The binder covers a patch of loops, strands and helices on a peptidase M15C domain-containing protein, where aromatic rings lie among polar and charged side chains.

Target sequence: MTETLGQKQRRFTRMIGLLIEYAYQNGYELTFGDAYRDPRVHGQVGEKKSYSSAGSLHKQRLAVDFNLFRDGRYLTQTEDHRLLGEYWESLGGAWGGRFNDGNHYSLEHDGRR

The starting design, an 85-residue minibinder, meets this surface with two helices: MSLAALRREIRRIKREAMKPFNKLAEERNREIRAVEEEGRRDPGMTQDERVYRVNKIARKYRAKGIKVADEMDRKIEEATERAQQ

Modelled complex:
């Protein structure tokens, strides 16, 4: 049996908790960027209505952006996220660093990342 | 085409896609460095504003990177179809 969208969304949320804990255990701090992008504001999946892409996984509660800090400094480079990104991939996630978006963490869905 | 030959072709397609990916990474980093330099010179630029600007740049380059990935995927699909004839 395959995982439903709702099961996937709840698993995604649990994975975020693990990622946050891992980050702090390794001397990082985080703030949220975008998490959920409401389709009533950003357009339905497949529709472009805002800064969000038409197929954005943020619209389906399957992506989150994190801003990364260490020792109070904002870390802006894709490579700064690599430790967290590889951990996320070890959990079965898709890390945006593989396409120049190091702050983006998601679960692949319908070929979207 | 054999399965081994198909796998070699797919590796070649992925390797060629790395050139535009790397160019996008360099462009992204250049724009981000410009924001960082502006922030060092402007005491009025808050950390929230820096975060906002960097996230906006990241979204722009993600969109461009997705286009490169989509083209790579199309080439892989074409190679796979040829191998099945």
């Amino acid at each position: 049996m395959t995982e439903t969208l709702g099961q996937k969304q709840r698993r995604f949320t649990r994975m975020i908790g693990l990622l946050i804990e891992y980050a702090y255990q390794n001397g990082y701090e985080l703030t949220f960027g975008d998490a959920y992008r409401d389709p009533r504001v950003h357009g339905q999946v497949g529709e472009k209505k805002s800064y969000s892409s038409a197929g954005s996984l943020h619209k389906q509660r399957l992506a989150v952006d994190f801003n990364l800090f260490r020792d109070g400094r904002y870390l802006t480079q894709t490579e700064d996220h690599r430790l967290l990104g590889e951990y996320w991939e070890s959990l079965g996630g898709a890390w945006g660093g593989r396409f120049n978006d190091g702050n983006h963490y998601s679960l692949e869905h319908d070929g979207r990342r | 085409m054999s399965l081994a030959a198909l796998r070699r072709e797919i590796r070649r397609i992925k390797r060629e896609a790395m050139k535009p990916f790397n160019k996008l990474a360099e462009e992204r980093n250049r724009e981000i460095r410009a924001v960082e330099e502006e922030g060092r010179r402007d005491p009025g630029m808050t950390q929230d504003e820096r975060v906002y600007r960097v996230n906006k740049i990241a979204r722009k380059y993600r969109a461009k990177g997705i286009k490169v990935a989509d083209e790579m995927d199309r080439k892989i699909e074409e190679a796979t179809e040829r191998a099945q004839q």

All structures and outcomes here are computed, and none has been checked by experiment. Each mutant is made from and compared with the incumbent, the best design so far. Residues belong to the binder unless marked as the target's.

## Mutant 1

Problem: What does R62->M do in helix 2?

Solution: Predicted affinity decreases sharply. R62 forms a salt bridge with target D101, packs against target D101 and H104, and hydrogen-bonds to target H104 and the backbone of target R113. Methionine is long but lacks arginine's charge and hydrogen-bond donors, which may explain why no reliable binding arrangement emerges.

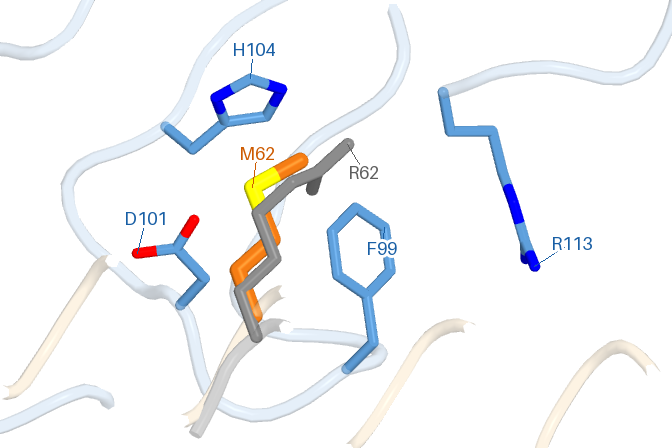
R62->M overlaid on the incumbent's pose near target D101, H104 and R113, with the old side chain gray, the new one orange and target residues blue. Throughout, dashed lines are the polar contacts of just the one model drawn; the text counts only contacts that most of the models share.

## Mutant 2

Problem: How does R28->S in helix 1 fare?

Solution: It is expected to hurt. R28 rests against target N100 and hydrogen-bonds to the target backbone at T76 and N100. Serine is probably too short to reach either, and the mutant's placement is uncertain.

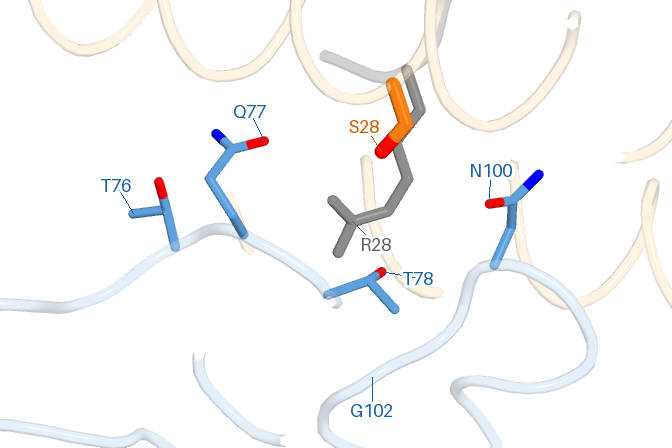
R28->S overlaid on the incumbent's pose near target T76 and N100.

## Mutant 3

Problem: What follows from R28->H + R62->Y?

Solution: The predicted loss is large, and no convincing complex emerges. Rings replace both flexible arginines, plausibly sacrificing the backbone bonds of R28 and the salt bridge from R62 to target D101.

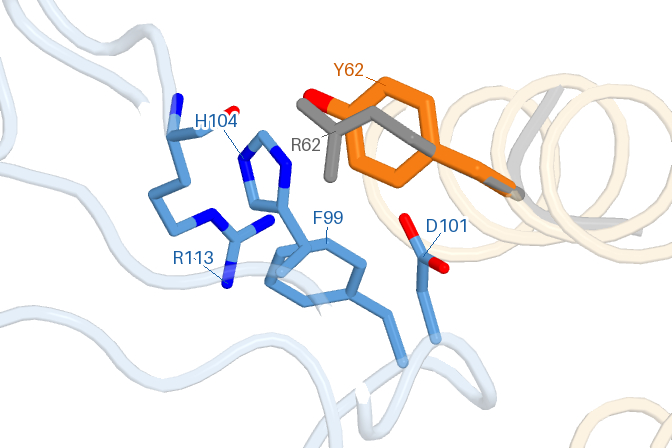
R62->Y overlaid on the incumbent's pose near target D101 and H104.

## Mutant 4

Problem: How does N29->D + R50->V, one mutation per helix, compare?

Solution: Predicted affinity is essentially unchanged, so the incumbent stays. Position 29 only grazes target Q77 either way. V50 packs against target Y74, which R50 hardly reached. Packing also appears elsewhere, but R28 loses its bond to the backbone of target T76, so the changes may cancel.

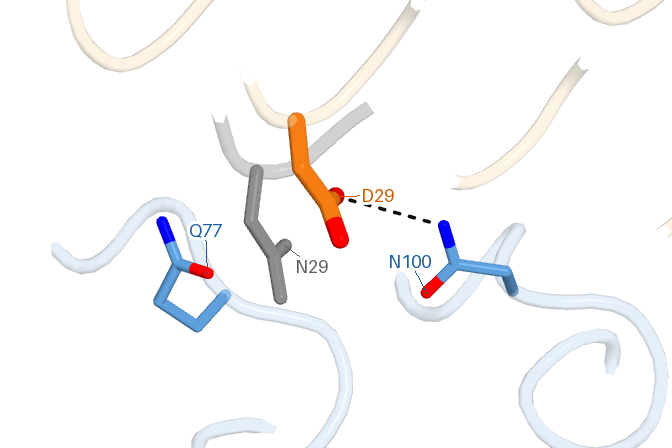
N29->D beside target Q77 and N100.

## Mutant 5

Problem: What happens when R62->D reverses a charge?

Solution: Predicted affinity decreases steeply, and the binder cannot be placed reliably. A short acidic side chain cannot maintain the salt bridge to target D101 and would probably repel it.

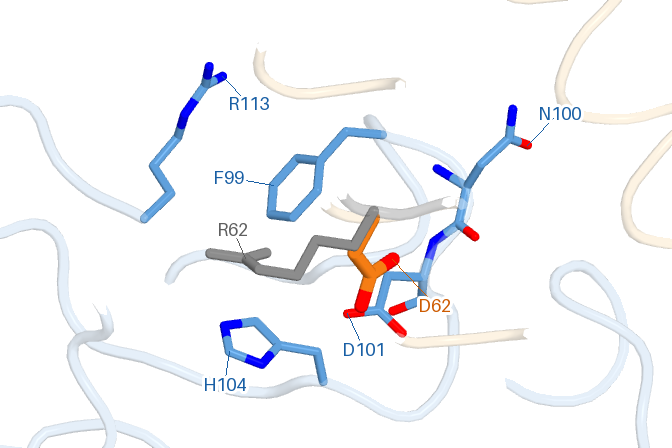
R62->D overlaid on the incumbent's pose near target D101 and H104.

## Mutant 6

Problem: What does A25->Q + R28->Q do to helix 1's side of the interface?

Solution: It brings a predicted loss, with the binding geometry in doubt. A25 only brushes target N100, while R28 bonds to that residue's backbone. Glutamine can donate hydrogen bonds, but may lack the reach at 28 or be too bulky at 25.

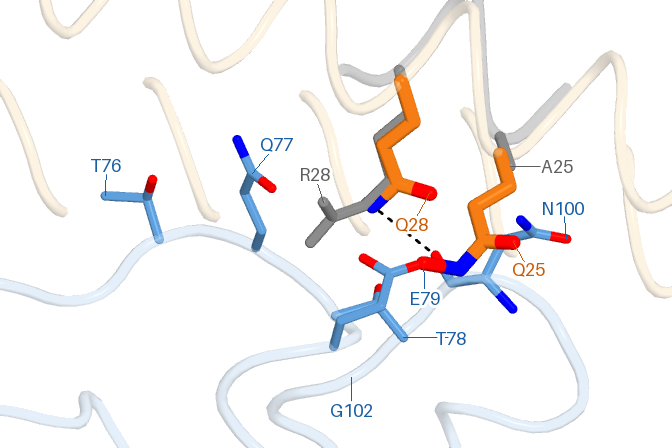
A25->Q + R28->Q near target T76, Q77 and N100.

## Mutant 7

Problem: Where does R28->N + V54->L rank?

Solution: The pair is expected to hurt badly and yields no dependable pose. Asparagine probably falls short of the target backbone that R28 reaches. On helix 2, leucine may crowd the space where V54 meets target Y74 and T76, though the two effects cannot be separated.

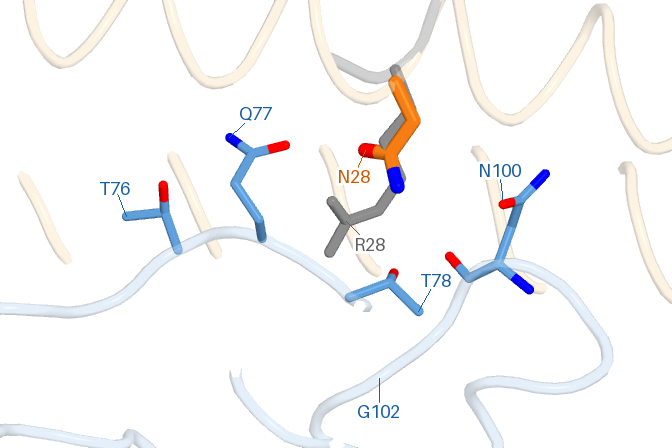
R28->N overlaid on the incumbent's pose near target T76 and N100.

## Mutant 8

Problem: What is the effect of R28->E + R62->H?

Solution: A large predicted loss results, leaving the complex unresolved. Glutamate cannot donate arginine's hydrogen bonds to the target backbone. Histidine, shorter and mostly neutral, seems a poor partner for target D101.

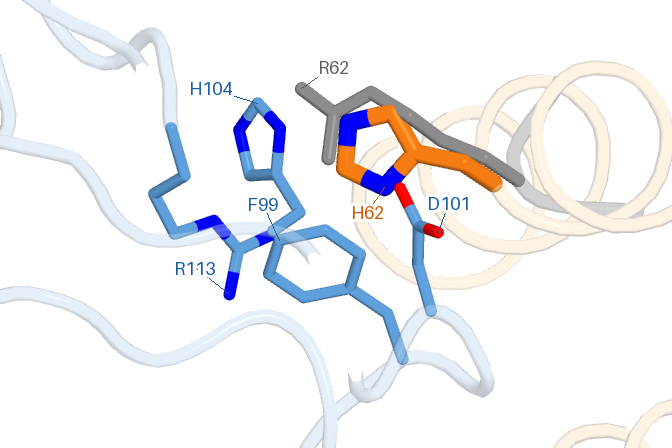
R62->H overlaid on the incumbent's pose near target D101 and H104.

## Mutant 9

Problem: How does E36->Q + A69->R fare?

Solution: Predicted affinity increases, and this mutant becomes the incumbent. On helix 1, E36 hydrogen-bonded to target T76. Q36 keeps that bond, packs against the same residue and adds a bond to the backbone of target Y74, plausibly because an amide can donate as well as accept.

On helix 2, A69 skimmed target R113, and R69 finds no lasting contact. R28 loses its bond to the backbone of target T76. The contacts point toward Q36 as the cause, but neither mutation is tested alone.

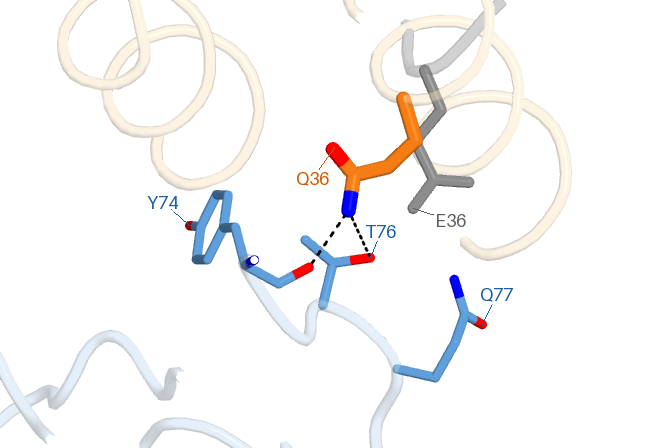
E36->Q beside target Y74, T76 and Q77.

## Mutant 10

Problem: What comes of N29->H + I32->S in helix 1?

Solution: Predicted affinity decreases greatly, and no trustworthy pose remains. N29 has little contact with target Q77, whereas I32 lies against target T76. Losing that nonpolar packing to a small polar serine is a likely cause, although histidine may contribute.

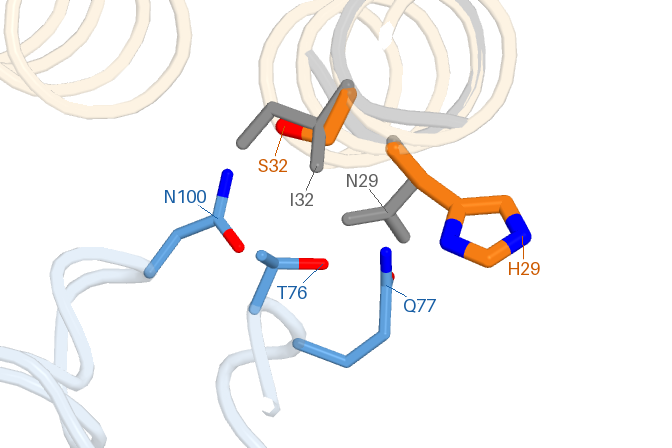
N29->H + I32->S overlaid on the incumbent's pose near target T76 and Q77.

## Mutant 11

Problem: What does V51->M + R62->T do in helix 2?

Solution: It is expected to hurt severely, with the binder's position uncertain. V51 sits against target Y74, and the incumbent's R62 touches target F99, D101 and H104. Threonine cannot supply the salt bridge, which could explain the result however methionine fits.

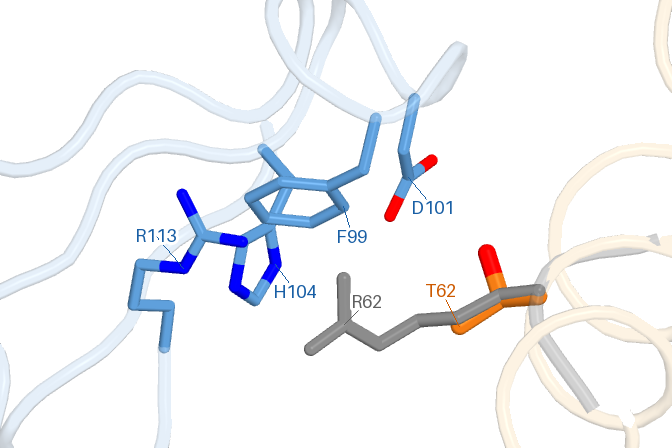
R62->T overlaid on the incumbent's pose near target F99, D101 and H104.

## Mutant 12

Problem: How do two isoleucines, V54->I + R62->I, compare?

Solution: They give a large predicted loss and no settled complex. Position 54 grows by just one carbon beside target Y74 and T76. The likelier cause is position 62, where a hydrocarbon replaces the charged partner of target D101.

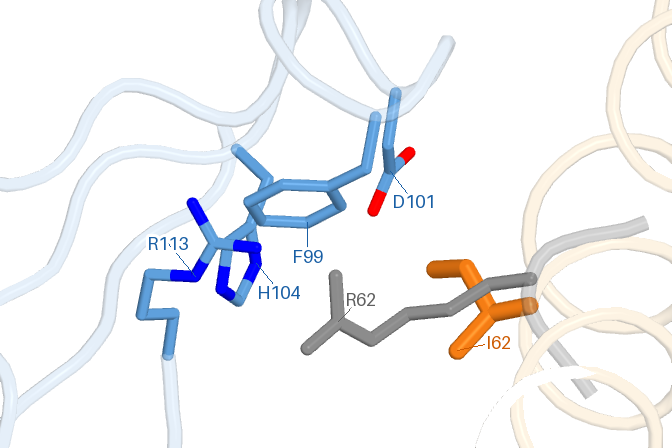
R62->I overlaid on the incumbent's pose near target F99, D101 and H104.

## Mutant 13

Problem: What follows from F21->I in helix 1?

Solution: A predicted gain makes this the incumbent. F21 had no consistent target contact, but I21 packs against target F99. M18 joins it on that ring, and N22 hydrogen-bonds to target N100, suggesting that the smaller side chain lets this stretch of helix settle closer.

There are trade-offs. N55 loses its bond to target N103, while R62 gives up contacts with target F99 and R113 and comes near the like-charged target R37.

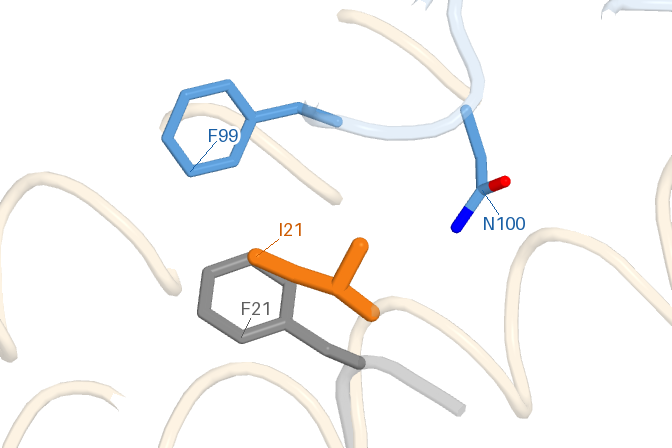
F21->I beside target F99 and N100.

## Mutant 14

Problem: Where does V54->P + R69->E rank?

Solution: Predicted affinity decreases sharply, without a credible pose. Proline may distort helix 2 where V54 meets target Y74 and T76. In this incumbent, R69 lies against target F99 near the positive target R113. Glutamate might suit that charge, but any benefit is hidden in this pair.

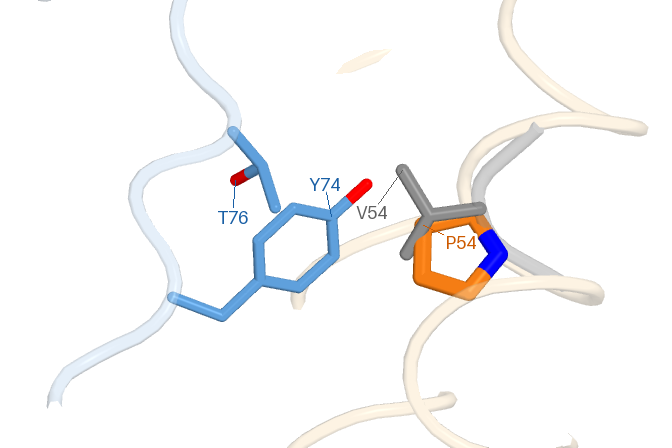
V54->P beside target Y74 and T76.

## Mutant 15

Problem: What is the effect of Q36->E + R69->H?

Solution: The combination is expected to hurt greatly. Position 36 trades its bond to the backbone of target Y74 for one to target T76, consistent with losing the amide donor. H69 still touches target F99, as R69 did. Although N55 and R62 regain hydrogen bonds, M18 and I21 leave target F99 and N22 releases target N100, which may matter more.

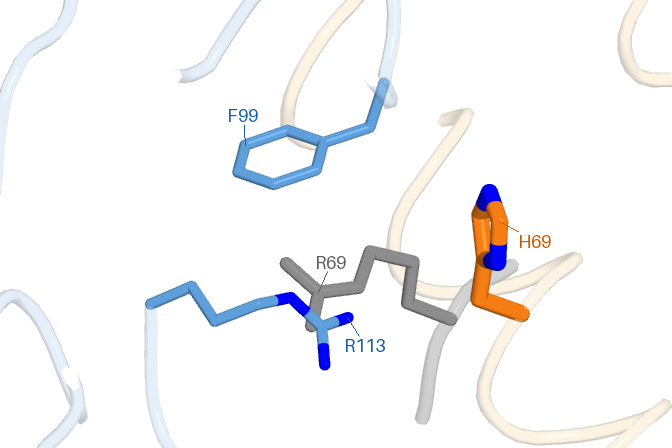
R69->H beside target F99 and R113.

## Mutant 16

Problem: How does N22->Y + R59->E fare?

Solution: The predicted loss is large, and the binder has no clear placement. On helix 2, R59 leans on target Y51 near target R37, so glutamate could relieve repulsion but might sacrifice packing. Bulky tyrosine may also break the bond from N22 to target N100. Either mutation could be responsible.

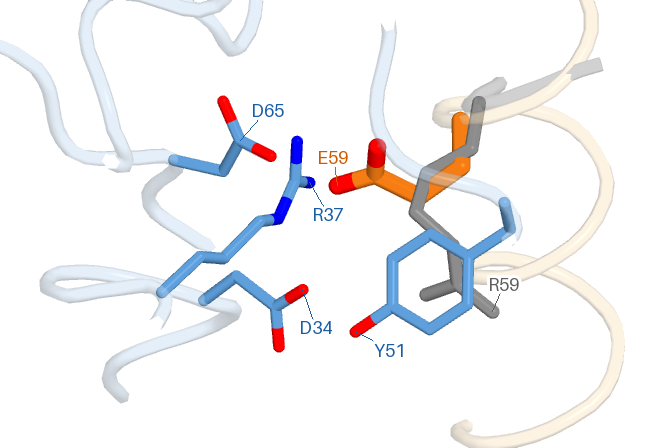
R59->E overlaid on the incumbent's pose near target D34, R37, Y51 and D65.

## Mutant 17

Problem: What does A25->L do in helix 1?

Solution: Predicted affinity decreases steeply. Both side chains pack against target N100, but with leucine, M18 and I21 lose target F99 and N22 loses its bond to target N100. The extra bulk seems to prop this part of the helix away, and new contacts from V51, N55 and R62 do not compensate.

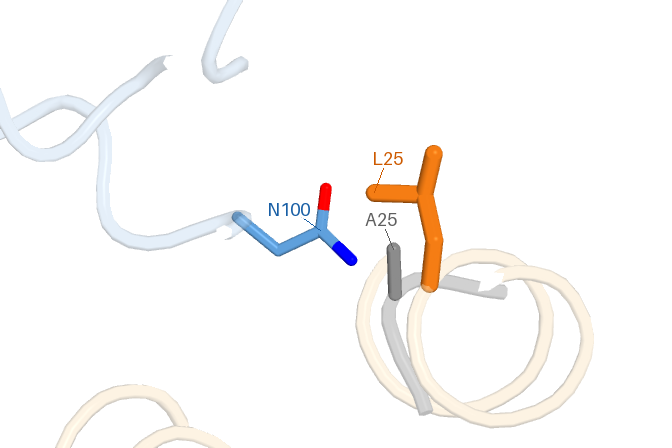
A25->L beside target N100.

## Mutant 18

Problem: What comes of R50->V + I66->L in helix 2?

Solution: The pair is expected to help and is carried into the incumbent. Valine offers a nonpolar surface to target Y74, which R50 only brushed, while position 66 remains at the fringe of target S53. R28 adds a bond to target N100 and M72 reaches target F99, though V54 leaves target T76. R50->V made no clear difference alongside N29->D, so valine alone cannot be credited.

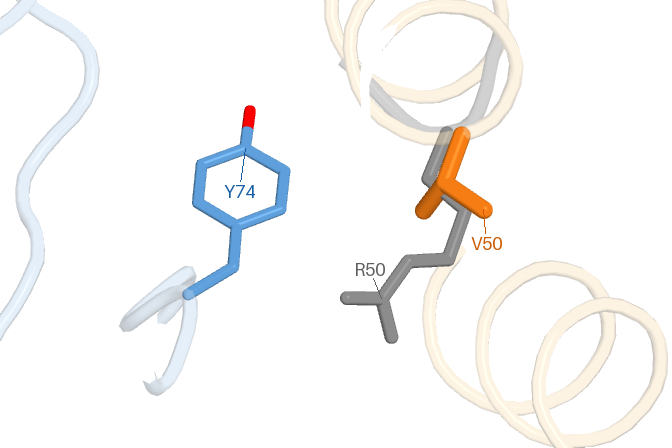
R50->V beside target Y74.

## What the target favors

Mutant 18 is the best design overall, with a large predicted gain over the start. It carries F21->I + E36->Q + R50->V + I66->L + A69->R.

Final sequence: MSLAALRREIRRIKREAMKPINKLAEERNREIRAVQEEGRRDPGMTQDEVVYRVNKIARKYRAKGLKVRDEMDRKIEEATERAQQ

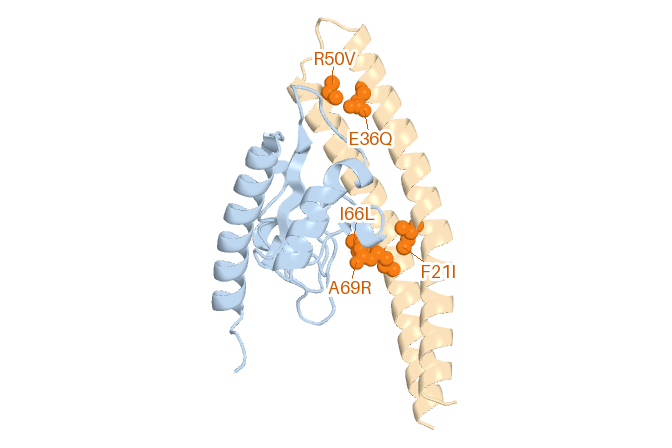
The final complex, with the target pale blue, the binder pale orange and side chains that differ from the start as orange spheres.

The predictions favor arginine at 62, which in the final design forms salt bridges with target D65 and D101, and arginine at 28, long enough to bond to the backbone of target N100. The best design also places amides at 22, 36 and 55, hydrogen-bonding to target N100, T76 and N67 respectively, with the latter two reaching target Y74 as well.

Around these polar contacts, the models favor closely fitted nonpolar side chains. M18, I21 and M72 cover target F99, valines at 50, 51 and 54 cover target Y74, and I32 meets target T76. A small alanine at 25 appears to leave room for target N100.

The clearest things to avoid are replacing R62 or R28 and enlarging A25. On the less direct evidence of paired mutations, the predictions also disfavor serine at 32, glutamate at 36 and proline within helix 2.